Interviewer: How does a binder grip a surface that mixes greasy side chains, exposed backbone and negative charge? That is the problem at this site on a YCII-related domain-containing protein from Alphaproteobacteria.

The target sequence is: MSKFIYVYHGGSKPESEAEQQRVMAAWGAWMEGLGAKLVDGGAPVGLSKTVSASGTADDGGANPISGYSMVDAANHAEAAKMAEGCPIIEDGGSVEVAEVLSM

The starting nanobody is: QVQLVETGGGLVQPGGSLRLSCTASGFTGKFNYMYWVRQAPGKGLEWLSGIIQSMGMTSYARSVKGRFTISRDNAKNTLYLQMNSLQPDDTAVYFCVKPQGSSRGKIGFDYWGQGTQVTVSS

In silico complex, binder last:
């Protein structure tokens, strides 16, 4: 088992209370389905700043993070397969799947 | 089998506060998504607030945002609703709900508590 980070990008803010309920239920169901493989449910995140040699930008670049989670999976392909059910994909976002390396 | 039991309702004056509890039992896993709804006399169900504990994610209906706070104690399998600045139109039966098997486009059985009465009156 290796640890993987899911980095969420995009997604839509619910515009109605009915849509809020649907989104919450979908995320809850997906995370319950991950079960013991869900190491850290993570959190949604706010707006990004980017710090570089040229200073601080008040954005996250072309594809800012919107949240994260951490999972255990046997390999990268399995971690990616597990992410296919994430509700953010239907809401126009994406899940970036990267292995957390042992150093 | 899952059972949900609400407590903490009662009679309170306008501007007052109550804290509702919902204790869950009879299940083999941890709850992740749970929510509160209420039903005022002669009205339909109104969703109030939900929480996804594993992400620390909460959401609130506009009618209660800023006045109500949802939280959960996983060690006690207990969901809470802190209600402040209560007004007469908050009078209702309050229920906690755990959806089961919910996924996009398909709804499983939800578990409901019996409800707890909240009455706001001078």
């Amino acid at each position: 088992m290796s640890k993987f980070i899911y980095v969420y990008h995009g997604g839509s803010k619910p515009e109605s209370e009915a849509e809020q309920q649907r989104v919450m239920a979908a995320w809850g169901a997906w995370m319950e389905g991950l079960g013991a493989k869900l190491v850290d449910g993570g959190a949604p995140v706010g707006l990004s700043k980017t710090v570089s040699a040229s200073g601080t930008a008040d954005d996250g670049g072309a594809n800012p993070i919107s949240g994260y989670s951490m999972v255990d999976a046997a390999n990268h392909a399995e971690a990616a397969k597990m992410a296919e059910g994430c509700p953010i994909i239907e809401d126009g976002g994406s899940v970036e799947v990267a292995e957390v390396l042992s150093m | 089998q899952v059972q949900l039991v609400e407590t903490g309702g009662g009679l309170v004056q306008p501007g007052g506060s109550l804290r509702l509890s919902c204790t869950a039992s009879g299940f083999t896993g941890k709850f992740n998504y749970m929510y509160w709804v209420r039903q005022a006399p002669g009205k339909g169900l109104e969703w109030l607030s939900g929480i996804i504990q594993s992400m620390g994610m909460t959401s609130y209906a506009r009618s209660v945002k800023g006045r109500f706070t949802i939280s959960r104690d996983n060690a006690k399998n207990t969901l809470y609703l802190q209600m402040n600045s209560l007004q007469p139109d908050d009078t209702a039966v309050y229920f906690c709900v755990k959806p089961q098997g919910s996924s996009r486009g398909k709804i499983g059985f939800d578990y409901w508590g019996q409800g707890t009465q909240v009455t706001v009156s001078s």

Designer: Numbering runs sequentially along each chain, with no antibody scheme. A target helix presents M24, W27, M31 and the acidic E32, beside a loop running from G41 to P44. The binder's Y33 and I52 lie against the helix, its M55 spans helix and loop, and its K98 forms a salt bridge with target E32. All structures and effects here come from comparing computed models, and none is measured.

Interviewer: Does S54H+M55L strengthen the binder's hold on the target?

Designer: No, predicted binding gets far weaker. In the starting CDR2, S54 makes a backbone hydrogen bond with target G41, while M55 rests against target W27, M31 and G41 through A43. The mutant cannot be placed reliably on the target, so I can't say which replacement does the damage.

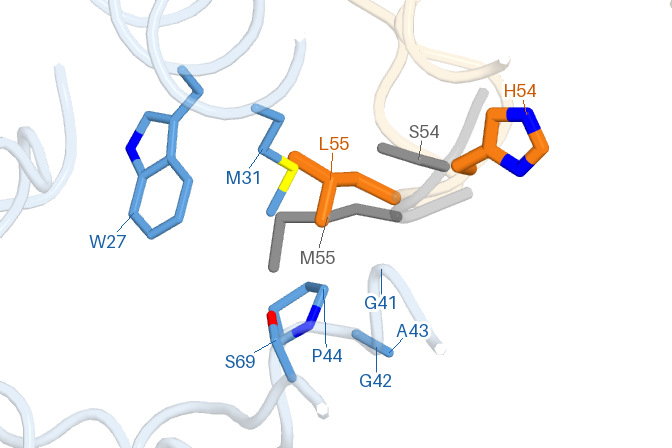
S54H+M55L near target W27, M31 and G41 to P44, with old side chains gray, new ones orange and target residues blue. Throughout, dashed lines are the polar contacts of just the one model drawn; the description keeps to bonds found in a majority of the models.

Interviewer: Does N32H+F109S compromise binding relative to the running best?

Designer: No, it is predicted to roughly match the start. In CDR1, histidine keeps a hydrogen bond to target E32, and CDR3 position 109 makes no lasting contact either way. Binder F31 gains target L38, but CDR2 loses contacts along the target loop, which may cancel the gain.

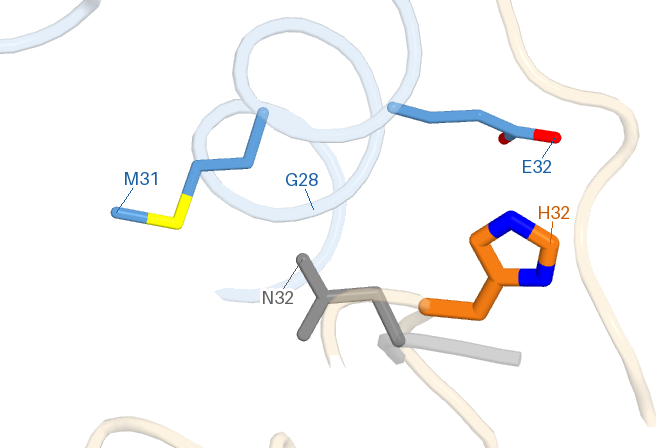
N32H beside target G28, M31 and E32.

Interviewer: Does K30I+S54A do anything to binding at all?

Designer: Not really, it's neutral in the prediction. The CDR1 isoleucine reaches target G35, where lysine had no stable partner. Binder A54 gives up the backbone bond to target G41 and only grazes that area.

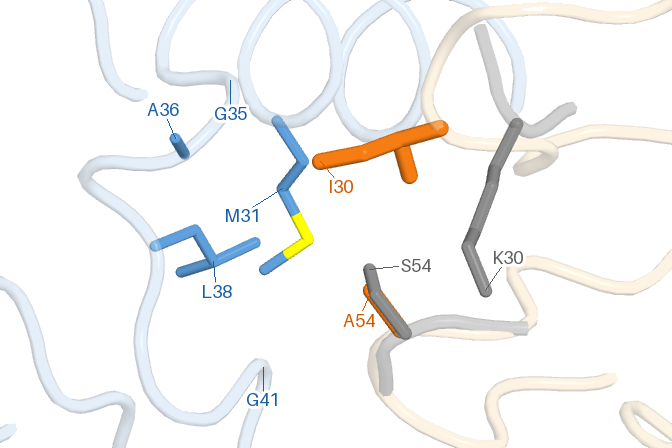
K30I+S54A with target M31, G35, L38 and G41.

Interviewer: Describe the predicted binding consequence of S54A+M57F.

Designer: None. In CDR2, position 57 trades target P44 for M24, and binder S59 settles against target Q20, while binder M55 loses target G41 and G42. Contact seems to shift from loop to helix without net profit.

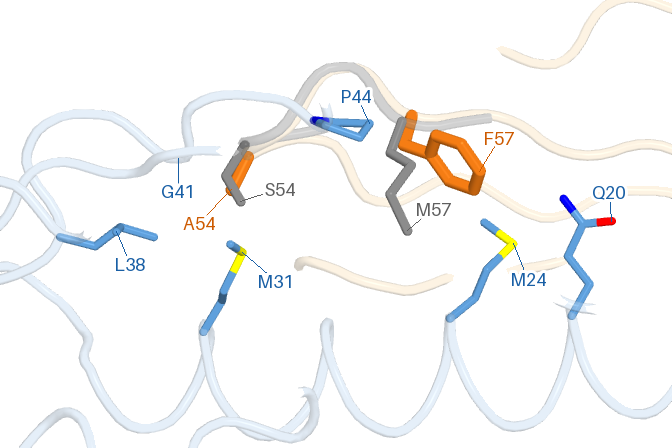
S54A+M57F with target Q20, M24, G41 and P44.

Interviewer: Give a verdict on S54A alone: tighter, looser or the same?

Designer: About the same, as modelled. The bond to target G41 goes, as does binder N32's backbone bond to target E32. Apparently neither is essential. The start remains the running best.

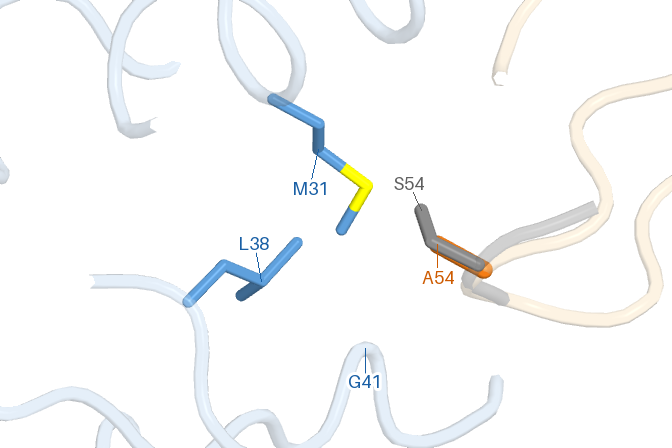
S54A near target M31, L38 and G41.

Interviewer: Does Y33W+S103M improve complementarity at the interface?

Designer: No, predicted binding worsens. CDR1's Y33 lies on target M24 and A25, whereas the larger tryptophan sits farther along the helix, on A25, G28 and A29. Its neighbour N32 loses hold of target E32. CDR3 position 103 only brushes the target either way, so I suspect the ring, though it isn't tested alone.

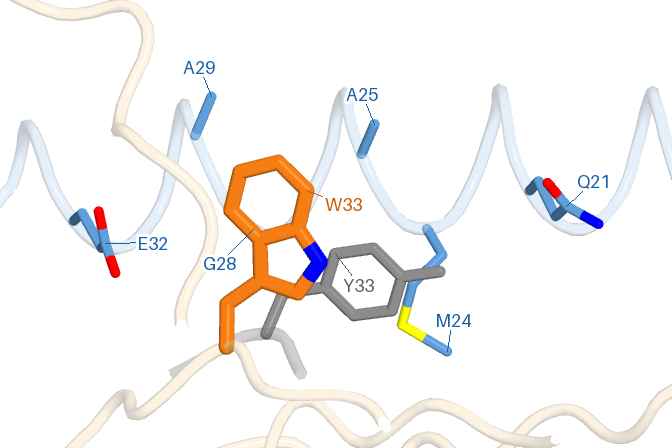
Y33W against target M24, A25, G28 and A29.

Interviewer: Does N32Y+S54A give a stronger hold?

Designer: Yes, modelled binding strengthens, and this becomes the running best. Since S54A alone is neutral, the tyrosine probably makes the difference. It only skims target G28 and E32, losing asparagine's hydrogen bond, but binder F31 now bonds backbone to backbone with target E32 and leans on target L38. The benefit may come from repositioning CDR1.

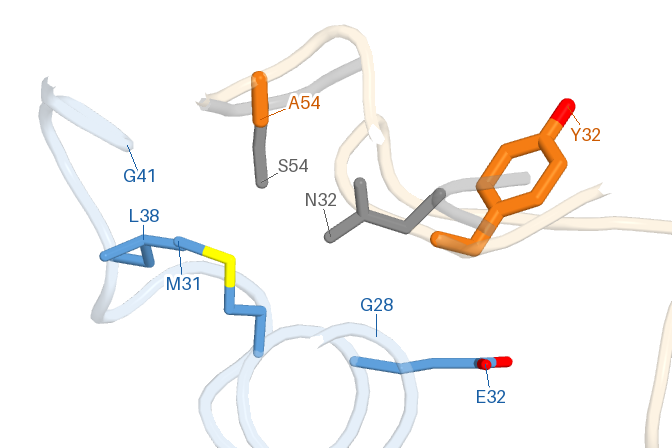
N32Y+S54A with target G28, E32, L38 and G41.

Interviewer: Is binding compromised by Y33F+S102L?

Designer: Yes, the prediction is weaker. Phenylalanine keeps tyrosine's contacts with target M24 and A25, and CDR3 position 102 loses a faint touch on target A29. Binder F31 loses both its new contacts, although binder Y32 picks up target M31 and L38. Either the missing ring hydroxyl or the leucine could be responsible.

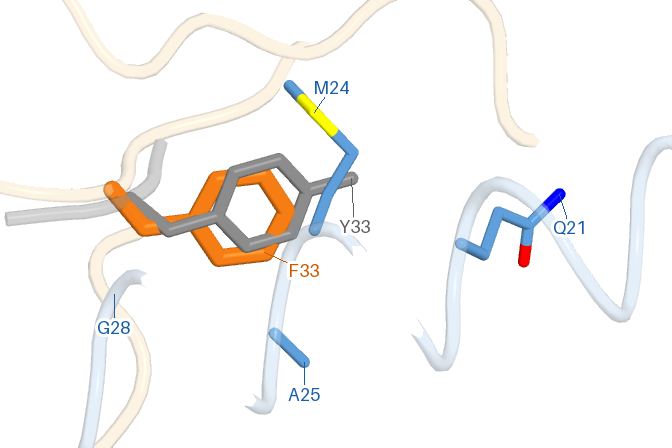
Y33F beside target Q21, M24, A25 and G28.

Interviewer: Does Y35I+G50H have any effect on binding?

Designer: Yes, it is predicted to weaken it greatly. CDR1 position 35 loses a light touch on target Q21. In CDR2, histidine presses against target Q21 and M24, where glycine hardly reached M24. Binder F31's backbone bond and binder M57's contact with target P44 disappear, so the added bulk may push the binder out of position.

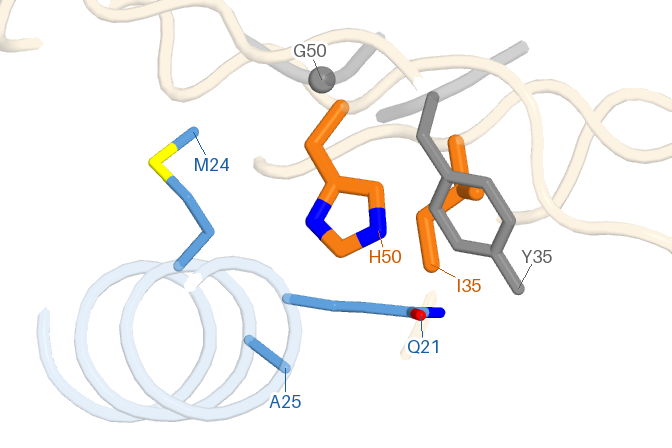
Y35I+G50H with target Q21, M24 and A25.

Interviewer: What change in binding is expected from Y35T?

Designer: None. Threonine drops the slight contact with target Q21. Binder F31's contacts give way to others, with binder Y32 on target G28 and M31 and framework W47 on target E17. A large ring seems dispensable at 35, which casts suspicion on G50H in the previous mutant.

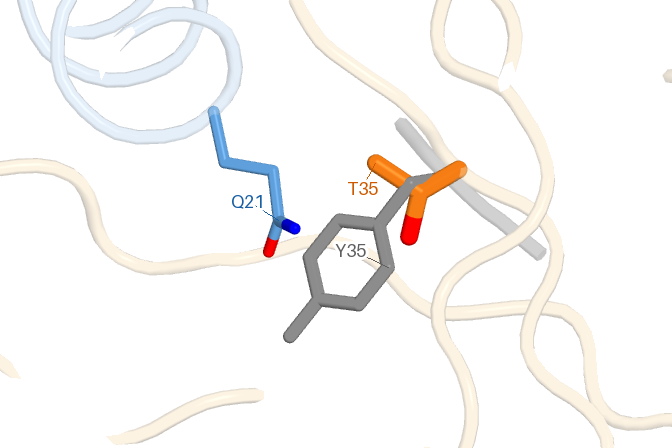
Y35T near target Q21.

Interviewer: Tighter, looser or the same for Y32F+Y33R?

Designer: Far looser, by prediction, with no dependable bound arrangement to inspect. Binder position 32 loses its hydroxyl, and a charge replaces the ring that covered target M24 and A25. Arginine plausibly suits that nonpolar patch poorly, but the two effects can't be separated.

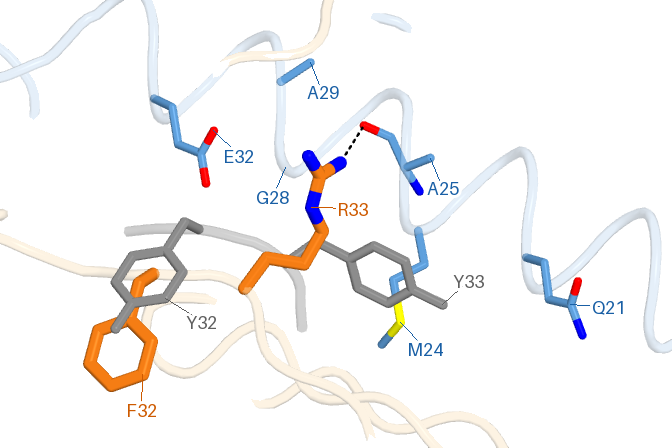
Y32F+Y33R with target M24, A25, G28 and E32.

Interviewer: Does M55F make the surfaces fit better?

Designer: Yes, computed binding improves, and F55 joins N32Y+S54A in the running best. The ring keeps methionine's contacts with target W27, M31 and A43, leaves G41, and adds Y8, G42 and P44. A flat, rigid hydrophobe appears to fill the space between helix and loop well, even though binder M57 cedes P44 and binder F31 loses its backbone bond.

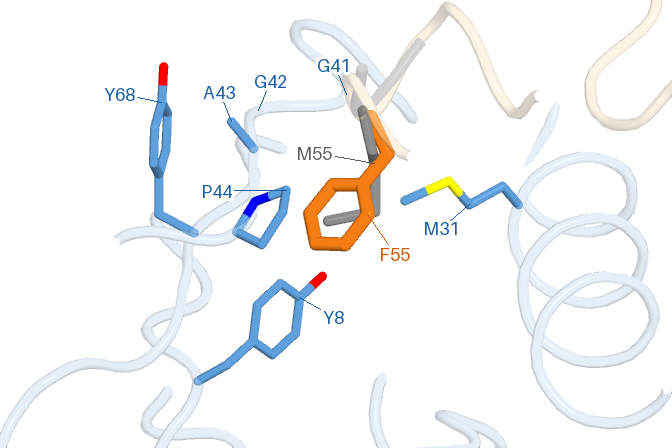
M55F among target Y8, M31, G42, A43 and P44.

Interviewer: Does F55N+S102L strengthen the grip?

Designer: No, it is expected to be much weaker. The small, polar asparagine reaches only target M31 and G41, abandoning the aromatic Y8 and W27. Binder position 102 grazes target A29 before and after, so the lost ring is the likelier cause.

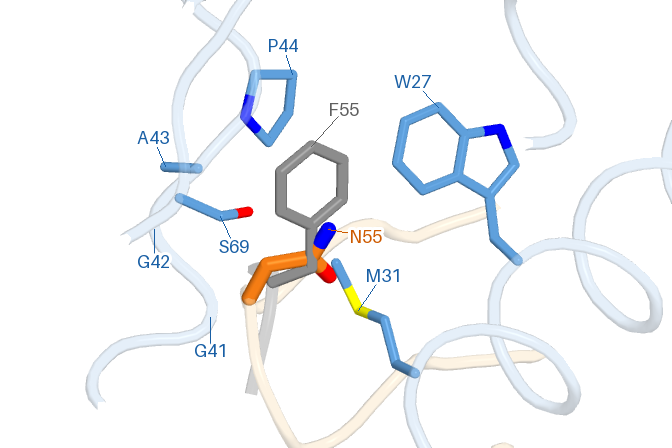
F55N with target W27, M31 and G41 to P44.

Interviewer: Does F55H set binding back from the running best?

Designer: Yes, severely, in the prediction. Histidine touches target M31, G41 and A43 and hydrogen bonds to the G41 backbone, yet loses Y8, W27, G42 and P44. I infer that a polar ring, even with a hydrogen bond, can't repay the lost hydrophobic contact.

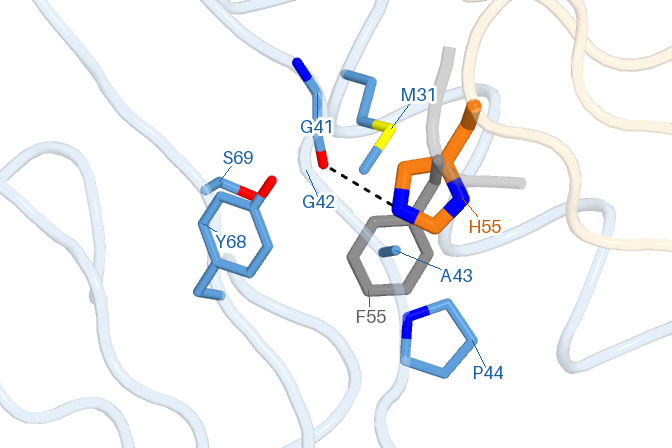
F55H beside target M31, G41, A43 and P44.

Interviewer: Does F55I change binding at all?

Designer: Yes, it weakens modelled binding, though less than histidine does. Isoleucine meets only target M31, G41 and G42. It is greasy but short and branched, suggesting that reach and shape matter along with hydrophobicity. F55 stays.

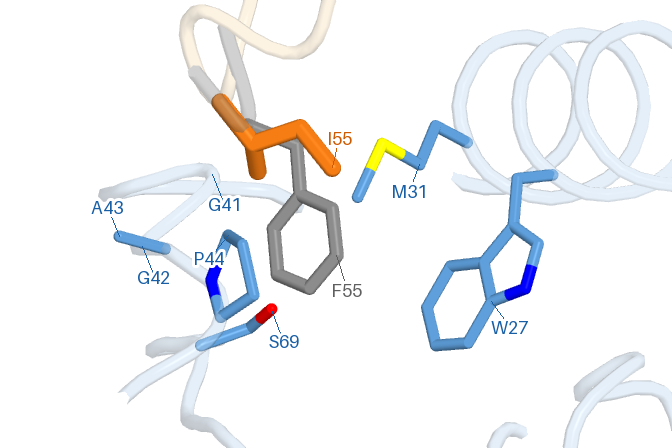
F55I near target W27, M31, G41 and G42.

Interviewer: How would you sum up G50S+S102D?

Designer: A steep predicted decline. Binder position 50 still just brushes target M24. The aspartate skims target A29, as serine did, plus W30 and G33. New backbone hydrogen bonds appear elsewhere, while binder M57 leaves target W27. Crowding at 50 or an acid near target E32 might hurt, but the contacts don't settle it.

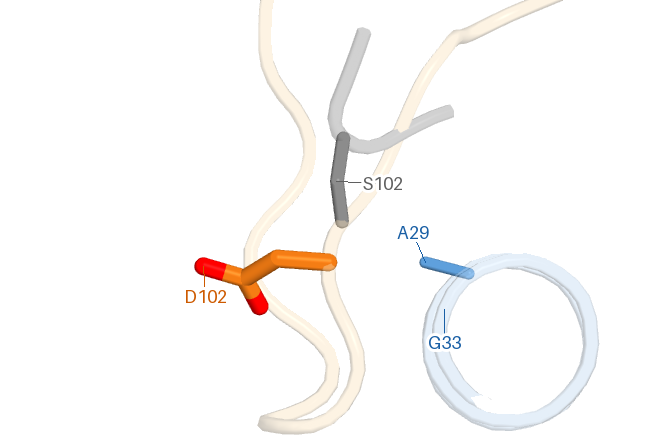
S102D with target A29 and G33.

Interviewer: What is the verdict on G50A+I51L?

Designer: Much looser, as computed. Both CDR2 positions only graze target M24, before and after, and binder M57 again loses target W27. That hardly explains so large a drop. Still, every mutant that replaces G50 fares badly, always alongside another replacement, so this spot may need glycine's size or backbone freedom.

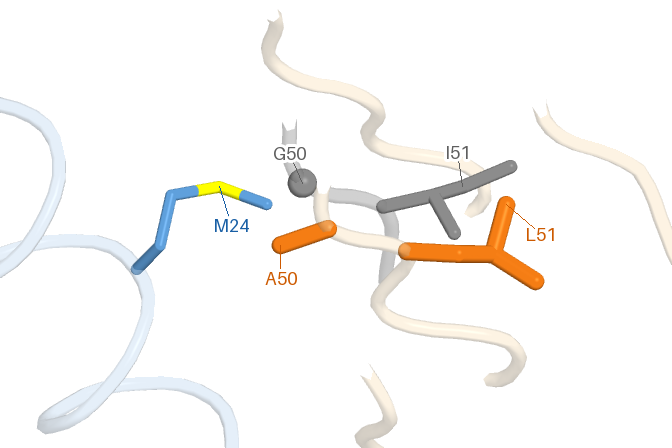
G50A+I51L beside target M24.

Interviewer: Does F31A+G101P improve complementarity?

Designer: Yes, predicted binding improves, and both replacements carry forward. In CDR3, glycine had only a glancing contact with target E32, whereas proline sits on target A29 and may stiffen its own loop. Binder F31 has no stable contact by this stage, and alanine there lightly meets target E32. Binder Y32 and Y33 also gain backbone hydrogen bonds to that glutamate. Neither replacement can take sole credit.

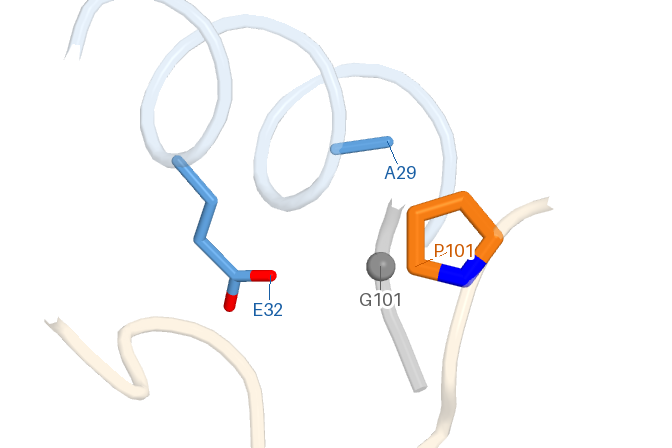
G101P with target A29 and E32.

Interviewer: Does G29S+P99A strengthen how the binder holds on?

Designer: Yes, it is predicted to strengthen binding. Neither position had a lasting contact. Now S29 in CDR1 rests against target E32, and A99 in CDR3 just reaches it. Binder P101 also closes on E32, and binder A31 meets target M31, while binder Y32 gives up its backbone bond and target M31 and L38. The pair seems to resettle both loops around the glutamate.

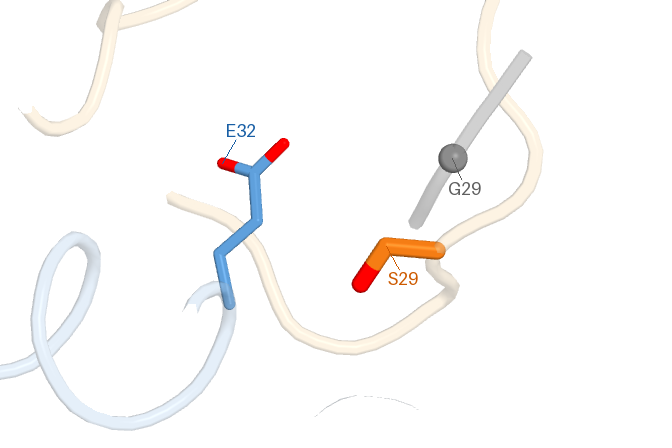
G29S beside target E32.

Interviewer: Which design comes out best overall?

Designer: That one, carrying G29S+F31A+N32Y+S54A+M55F+P99A+G101P. It is predicted to bind far better than the start, with a confidently modelled interface.

Its sequence is: QVQLVETGGGLVQPGGSLRLSCTASGFTSKAYYMYWVRQAPGKGLEWLSGIIQAFGMTSYARSVKGRFTISRDNAKNTLYLQMNSLQPDDTAVYFCVKAQPSSRGKIGFDYWGQGTQVTVSS

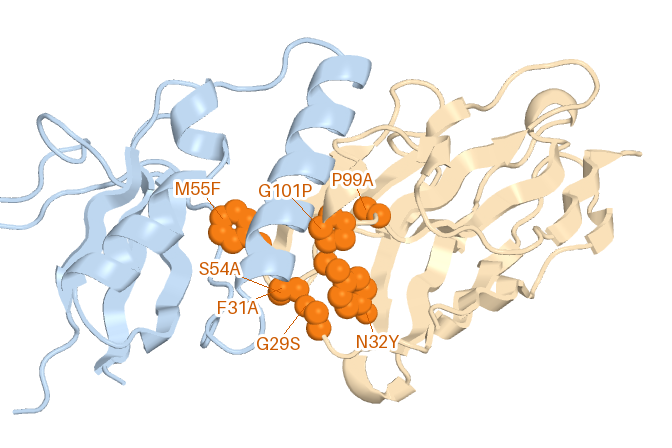
The whole final complex, with the target pale blue, the binder pale orange and side chains that differ from the start as orange spheres.

Interviewer: So what does this target want from a binder?

Designer: Most clearly, the predictions favor phenylalanine at binder position 55, reaching target Y8, W27, M31 and G42 to P44. Along the helix, they favor keeping a largely nonpolar cover over target M24, supplied by binder Y33, I52 and M57. Around target E32, the favored design retains the binder's K98 salt bridge and adds tyrosine at 32, proline at 101 and small residues at 29, 31 and 99, though those arrive in pairs. Binder position 54 tolerates alanine, and 35 tolerates threonine.

The predictions argue against polar or short, branched side chains at 55. With less certainty, because other replacements come along each time, they also argue against replacing binder Y33, giving position 50 a side chain, or putting leucine or aspartate at 102.